# Nanobody substitutions against thioredoxin

The target is thioredoxin: MALIHATQEDFEKIASTNEVVVVDFWATWCGPCRAFGPIFEQVSAKFEDVPFVKVDIDQSPDLASAAAIKAVPTVMVIKRGDVIYRQAGALLPADLEDLVNQAKAYDPSKDDENNKDDEGDSVSE

The starting nanobody, numbered sequentially along its chain, is: QLQLVESGGGLVQAGGSMRLSCAASRNVIDLVLGWHRQAPGKQRELVAKIGSTSIDYADSVKGRFTISRDNTKNTVYLQMNSLKVEDTAVYYCAAINIIKQETYWGQGTQVTVSS

In silico complex, binder last:
């Protein structure tokens, strides 16, 4: 089971030594966080090669500030030290699974540089 | 850019079956594929979705509809059995890139279930 409760010191070590890290920023006063916690834990059991890290924003306020957390729960995914996903709101189990699988497959040098940013696709939006 | 082309829609009697197909213009193995539907005057709703390891269905279609994908053909299918009049809608193929927060839509195919 890859579920970890982390403070700032633990978080930096985990983020620097793992290919993909999934983070749940939460707080004890947050009702939706209570509903999401079991989902986060359930999905963590399916990905033994990916740390699932819970960060209590009240116990680690500097980390929450550095990560620009403005609402809870917030799910963040880090790949090779880069934040590749950050969204407020709880996820259903299948959605969190799909997020982790996409994160493991994600290659920003292939998906972003060659097809979307350089070809002007952003202009059509 | 990703294009999605649906096929297989049409008219069918209640209790009947129909299979929808959706072909993608490029490799979609890393995307979540799915089907949504929109009946007249109603909001578009999820029918079914399929990721690399996940499958999810709307409660209204569980046990009657089956989603599948053929990654070698970049195609997603929706097998619809035991069709009901309330299944009448335009069905849209979707491909979802969660990391980039982008959803690609097909142009839709009409399914009409007559009683």
């Amino acid at each position: 089971m890859a579920l970890i409760h982390a403070t700032q010191e633990d978080f930096e070590k985990i983020a620097s030594t793992n290919e993909v890290v999934v983070v749940d920023f939460w707080a004890t006063w947050c009702g939706p966080c209570r509903a999401f916690g079991p989902i986060f834990e359930q999905v963590s059991a399916k990905f033994e090669d990916v740390p699932f890290v819970k960060v209590d924003i009240d116990q680690s306020p500097d980390l929450a500030s550095a990560a620009a957390i403005k609402a809870v729960p917030t799910v963040m995914v880090i790949k090779r030290g880069d934040v590749i996903y950050r969204q407020a709101g709880a996820l259903l189990p299948a959605d969190l699974e799909d997020l982790v699988n996409q994160a493991k497959a994600y290659d920003p040098s292939k998906d972003d540089e060659n097809n979307k940013d350089d070809e002007g696709d952003s202009v059509s939006e | 850019q990703l294009q999605l082309v649906e096929s297989g829609g049409g008219l069918v009697q209640a209790g009947g079956s129909m299979r929808l197909s959706c072909a993608a213009s490029r490799n979609v193995i890393d995307l979540v594929l799915g089907w949504h539907r929109q009946a007249p005057g109603k909001q578009r709703e999820l029918v079914a979705k399929i990721g690399s390891t996940s499958i999810d269905y709307a409660d209204s279609v569980k046990g009657r509809f089956t989603i599948s994908r053929d990654n070698t053909k970049n195609t997603v299918y929706l097998q619809m059995n035991s069709l009901k009049v309330e299944d009448t809608a335009v069905y849209y193929c979707a491909a979802i890139n969660i990391i980039k927060q982008e959803t690609y839509w097909g142009q839709g195919t009409q399914v009409t279930v007559s009683s």

All structures and binding effects here are computational predictions, not experimental measurements.

## CDR1 at target Ala105

The first mutant is D30T. Binder Asp30 rests against target Ala105 and makes a backbone hydrogen bond to target Gln102. The predicted binding verdict is steady, so the starting design remains the incumbent, the best design so far. Thr30 keeps both contacts, which suggests that neither depends on aspartate's negative charge.

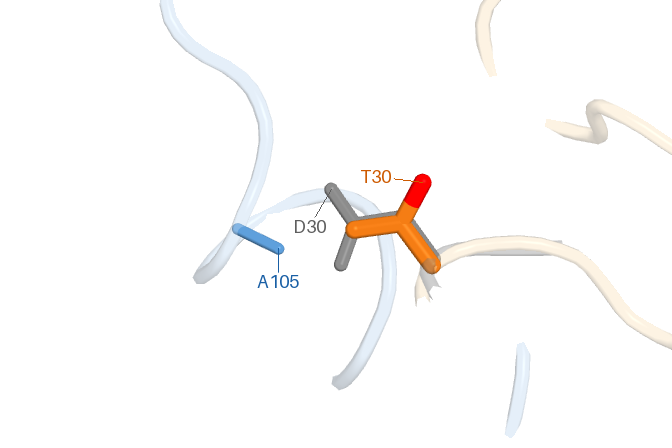
D30T beside target Ala105, with the old side chain in gray, the new one in orange and the target in blue. Dashes in these pictures mark polar contacts in a single prediction; the text goes by what most predictions agree on, which may be fewer bonds.

## CDR3 around target Gln102

I98D replaces binder Ile98, which lies against target Asp98, Leu99 and Gln102 and has a backbone hydrogen bond to that glutamine. Our model estimates that the substitution greatly diminishes binding. The mutant cannot be placed reliably on the target. A likely reason is that it puts a negative charge beside the target's own Asp98 while taking a hydrophobic partner away from Leu99.

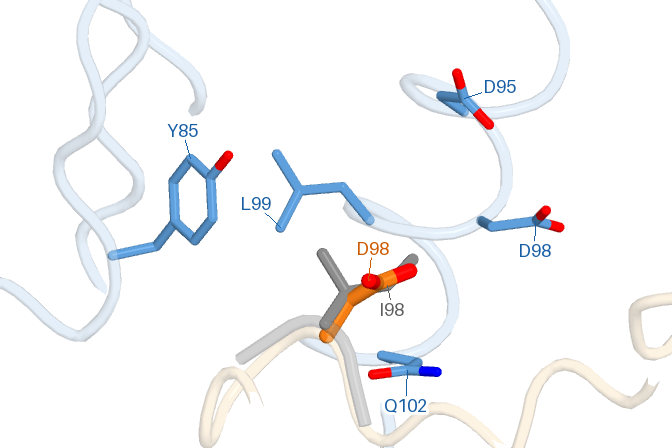
I98D laid onto the earlier design's pose, with target Tyr85, Asp95, Asp98, Leu99 and Gln102.

I96Y changes binder Ile96, whose link to the target is a backbone hydrogen bond to Gln102. Placed in the incumbent, it seems unfavorable to predicted binding. The mutant's pose is uncertain, and the contacts do not explain why. Perhaps the isoleucine side chain helps support the shape of CDR3 in a way that a bulky ring cannot.

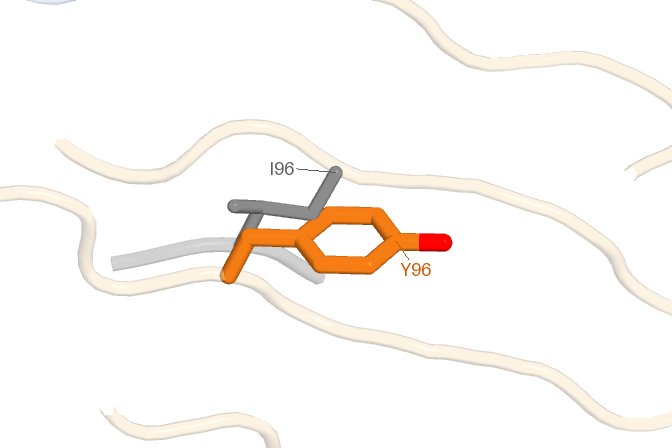
I96Y, with no target residue near enough to be drawn.

I98M returns to binder Ile98 and its patch of target Asp98, Leu99 and Gln102. The computed verdict is improved binding, and this mutant becomes the incumbent. Met98 touches the same three residues and keeps its backbone hydrogen bond, although binder Asp30 and Ile99 lose theirs to target Gln102. The contacts alone therefore do not account for the gain. Methionine is hydrophobic like isoleucine but unbranched and more flexible, so it may settle more comfortably against the helix.

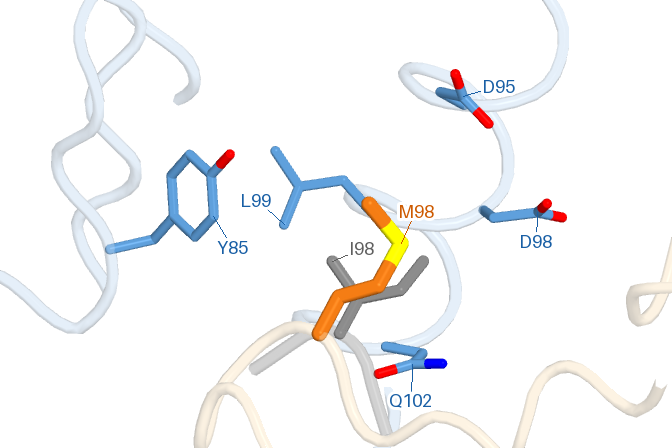
I98M among target Tyr85, Asp95, Asp98, Leu99 and Gln102.

## CDR2 on the helix and CDR3 on the strand

S54T adds a methyl group to binder Ser54, a CDR2 residue hydrogen-bonded to target Asp98. Our model estimates that this boosts binding, and the incumbent becomes I98M/S54T. Thr54 retains the hydrogen bond and also nestles against target Ala94, Glu97 and Asp98. The methyl probably fills a little spare room along the helix while the hydroxyl goes on serving the acidic side chain.

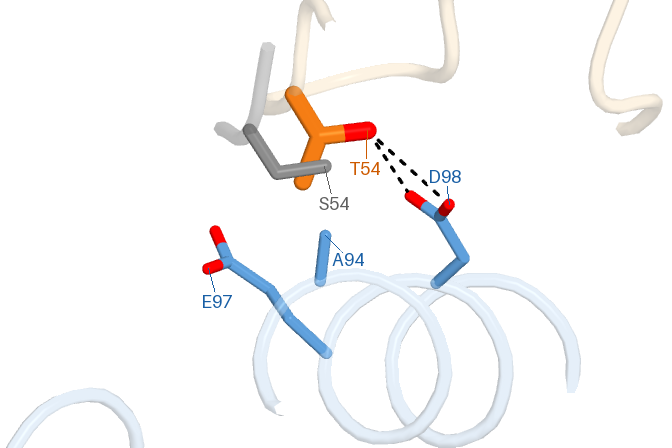
S54T with target Ala94, Glu97 and Asp98.

Q101I alters binder Gln101 in CDR3, which both touches and hydrogen-bonds to Gln87 on a target strand. In the incumbent, the substitution appears unfavorable to modelled binding. Ile101 still meets target Gln87, but the hydrogen bond is gone and the nanobody shifts its pose. A hydrocarbon side chain cannot hydrogen-bond to an amide, and simple contact seems a poor exchange here.

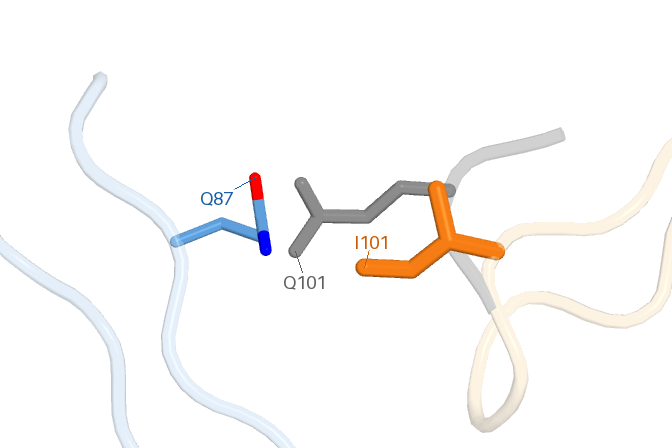
Q101I next to target Gln87.

G51E gives a side chain to binder Gly51 in CDR2, which only grazes target Asp98. The predicted verdict is much worse binding. No dependable pose emerges. Glutamate would bring both bulk and negative charge toward an acidic stretch of helix, and the loop may also need glycine's backbone freedom. One mutant cannot separate these explanations.

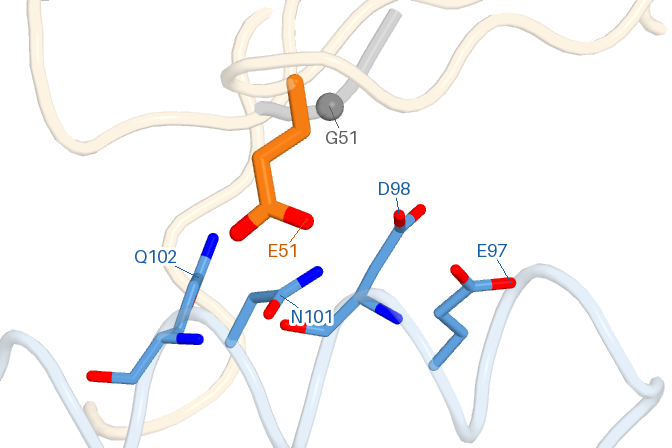
G51E with target Glu97, Asp98, Asn101 and Gln102.

## CDR1 and the target's acidic residues

V32Y puts an aromatic ring in place of binder Val32, which sits against target Asp98. Our model estimates a steep fall in binding. It finds no convincing arrangement of the complex, plausibly because tyrosine is too large for the space that valine occupies.

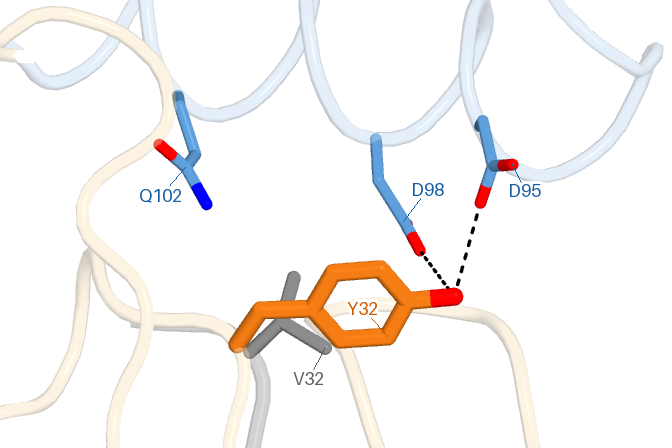
V32Y near target Asp95, Asp98 and Gln102.

R26S shortens binder Arg26, which forms a salt bridge with Asp121 near the target's C terminus. The change seems inconsequential for predicted binding and is not carried forward. Ser26 has no lasting contact with the target. Salt bridges exposed to water often contribute little, and this one, reaching to a probably mobile tail, may be such a case.

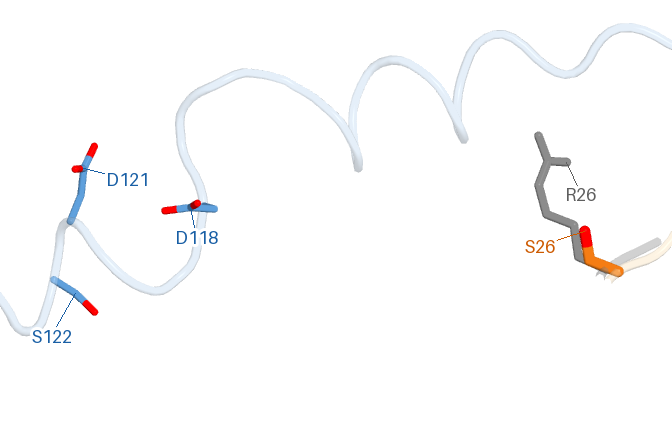
R26S with target Asp118, Asp121 and Ser122.

V32K places a positive charge where binder Val32 meets target Asp98. The computed verdict is sharply worsened binding. The mutant has no trustworthy pose, even though opposite charges look like a natural match. Lysine is long and costly to strip of water, and it may be unable to bring its tip to an acidic partner from this position.

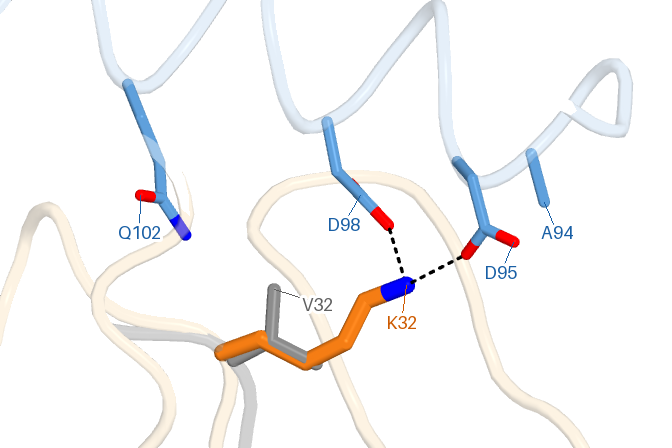
V32K with target Ala94, Asp95, Asp98 and Gln102.

V32R puts a different positive side chain at the same contact between binder Val32 and target Asp98. Our model estimates that it diminishes binding. Arg32 does form salt bridges with target Asp95 and Asp98, and it still lies against the latter, but the pose moves and binder Asp30 loses touch with target Ala105. Making room for arginine seems to cost more than the bridges repay. Those bridges may explain why the drop is smaller than with tyrosine or lysine, yet all three mutants point to a site suited to a compact residue.

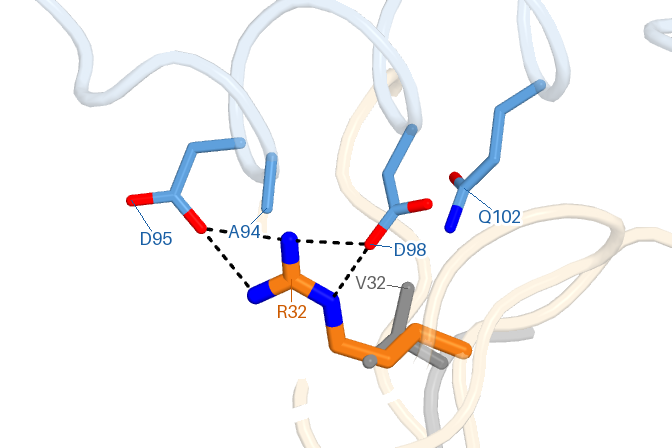
V32R with target Ala94, Asp95, Asp98 and Gln102.

## The isoleucines of CDR3

I99F enlarges binder Ile99, which is tucked among target Ile84, Gln102, Ala103 and Tyr106. Placed in the incumbent, it looks highly unfavorable to predicted binding. The model cannot settle on a bound pose. Although this site is largely hydrophobic, shape probably matters too, and a flat, rigid ring may not fit where a branched aliphatic chain does.

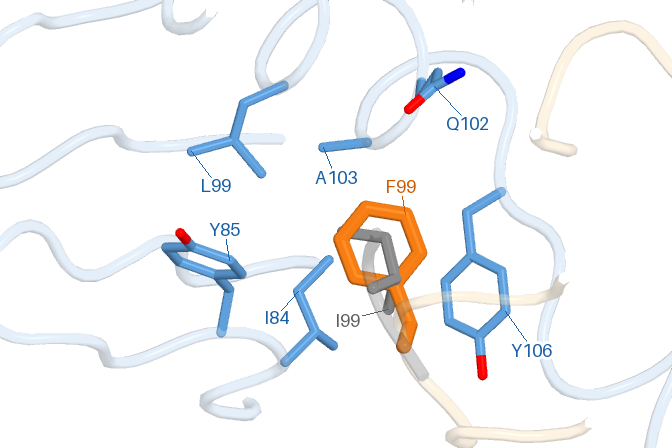
I99F among target Ile84, Tyr85, Leu99, Gln102, Ala103 and Tyr106.

I96F makes the same exchange at binder Ile96, the residue with a backbone hydrogen bond to target Gln102. The modelled verdict is far worse binding. No reliable pose is found, and direct contacts again offer no explanation. Since phenylalanine and tyrosine both lose here, tyrosine's hydroxyl is unlikely to be the cause. The aromatic bulk they share may disturb the loop itself.

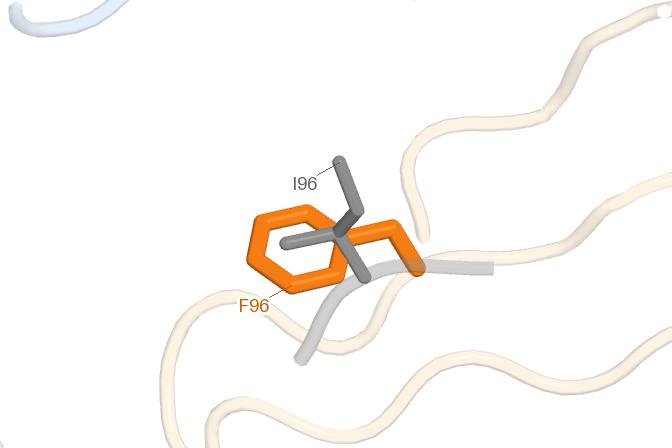
I96F, with no target residue close enough to appear.

## CDR2 near target Ala94

T54L replaces binder Thr54, which touches target Ala94, Glu97 and Asp98 and hydrogen-bonds to the last of these. Our model estimates a large loss of binding. The mutant's position on the target is left unresolved. Leucine is bigger than either serine or threonine and lacks their hydroxyl, so it likely crowds the helix while depriving target Asp98 of a polar partner.

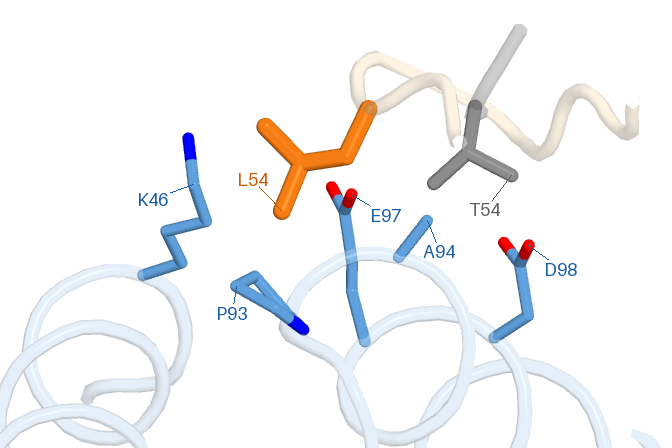
T54L with target Lys46, Pro93, Ala94, Glu97 and Asp98.

D56Q changes binder Asp56, which makes only glancing contact with target Ala94. The substitution seems favorable to predicted binding, and it joins I98M/S54T in the incumbent. Gln56 sits against target Ala94 and hydrogen-bonds to target Asp95, with an accompanying shift in pose. The longer, neutral side chain may help in two ways: it removes a negative charge near an acidic surface, and it offers that surface a hydrogen bond donor.

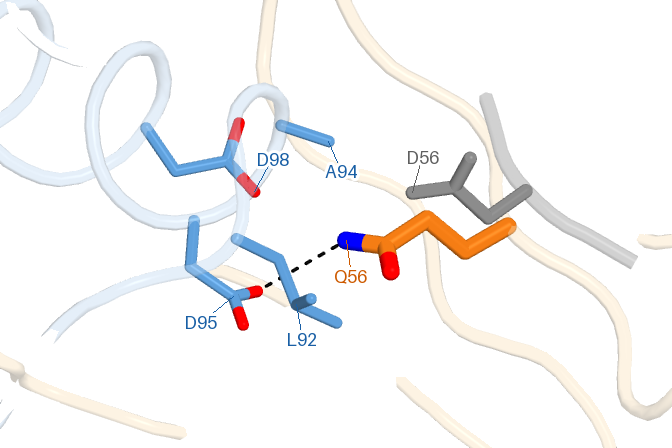
D56Q with target Leu92, Ala94, Asp95 and Asp98.

## CDR3 between target Ile84 and Tyr106

I99F now goes into the incumbent carrying Gln56, where binder Ile99 still contacts target Ile84, Gln102, Ala103 and Tyr106. The predicted verdict is, once more, greatly worsened binding. There is again no credible pose. The shift that came with D56Q apparently opens no room for the ring, which supports the idea that the mismatch is local to this site.

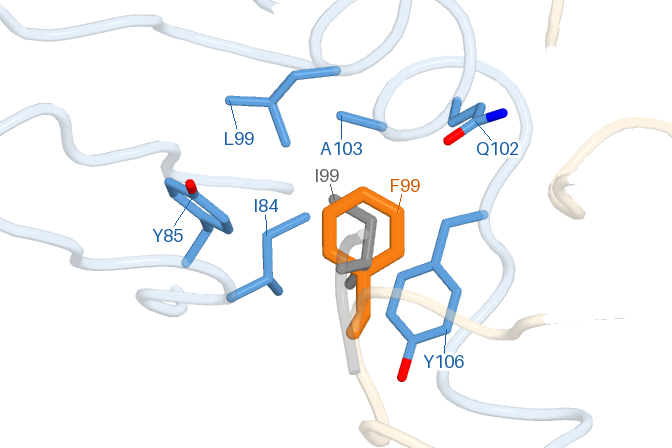
I99F in the Gln56 background, with target Ile84, Tyr85, Leu99, Gln102, Ala103 and Tyr106.

## The whole interface

The best design is I98M/S54T/D56Q, which has a confidently modelled interface and is predicted to bind far better than the start.

Its sequence is: QLQLVESGGGLVQAGGSMRLSCAASRNVIDLVLGWHRQAPGKQRELVAKIGSTTIQYADSVKGRFTISRDNTKNTVYLQMNSLKVEDTAVYYCAAINMIKQETYWGQGTQVTVSS

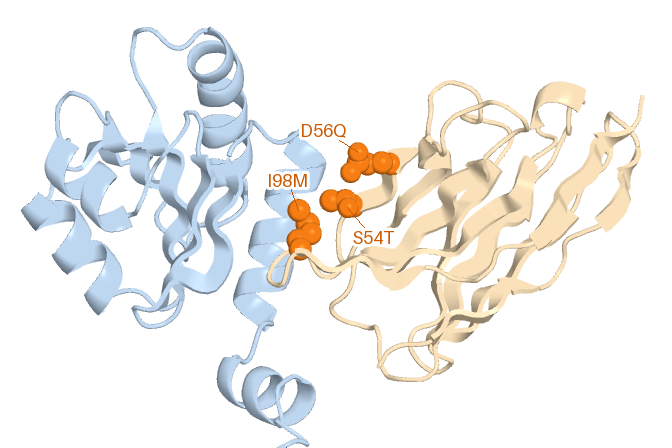
The final complex, with thioredoxin in pale blue, the nanobody in pale orange and the side chains that differ from the start as orange spheres.

The predictions favor a binder that meets the target helix from Ala94 to Ala105 with two kinds of chemistry. Along the acidic part, they favor hydrogen bond donors in CDR2. Binder Thr54 supplies a hydroxyl for target Asp98 with just a little added bulk, while binder Gln56 hydrogen-bonds to target Asp95. Binder Lys49 forms a salt bridge with that same aspartate, and binder Ser52 and Thr53 bond to target Asn101, with Thr53 also reaching target Glu97. These three binder residues are never varied, so their importance is inferred from contacts alone.

Around target Ile84, Leu99, Ala103 and Tyr106, the predictions favor hydrophobic, nonaromatic side chains in CDR3: methionine at binder position 98 and isoleucine at 99. Target Gln102 acts as a hub, making backbone hydrogen bonds with binder Ile96, Met98 and Asp30, whose bond is present again in the final model. Binder position 32 does best with compact valine. Glutamine is preferred to isoleucine at binder position 101, although its contact with target Gln87 is not among those of the final interface. Binder positions 26 and 30 each tolerate the one substitution tried.

The predictions argue against acidic residues at binder positions 51 and 98, aromatic rings at 32, 96 and 99, leucine at 54, and long positive side chains at 32, even when they form salt bridges. On this surface, the expected gains come from modest changes that refine the fit and give the target's acidic residues neutral hydrogen-bonding partners.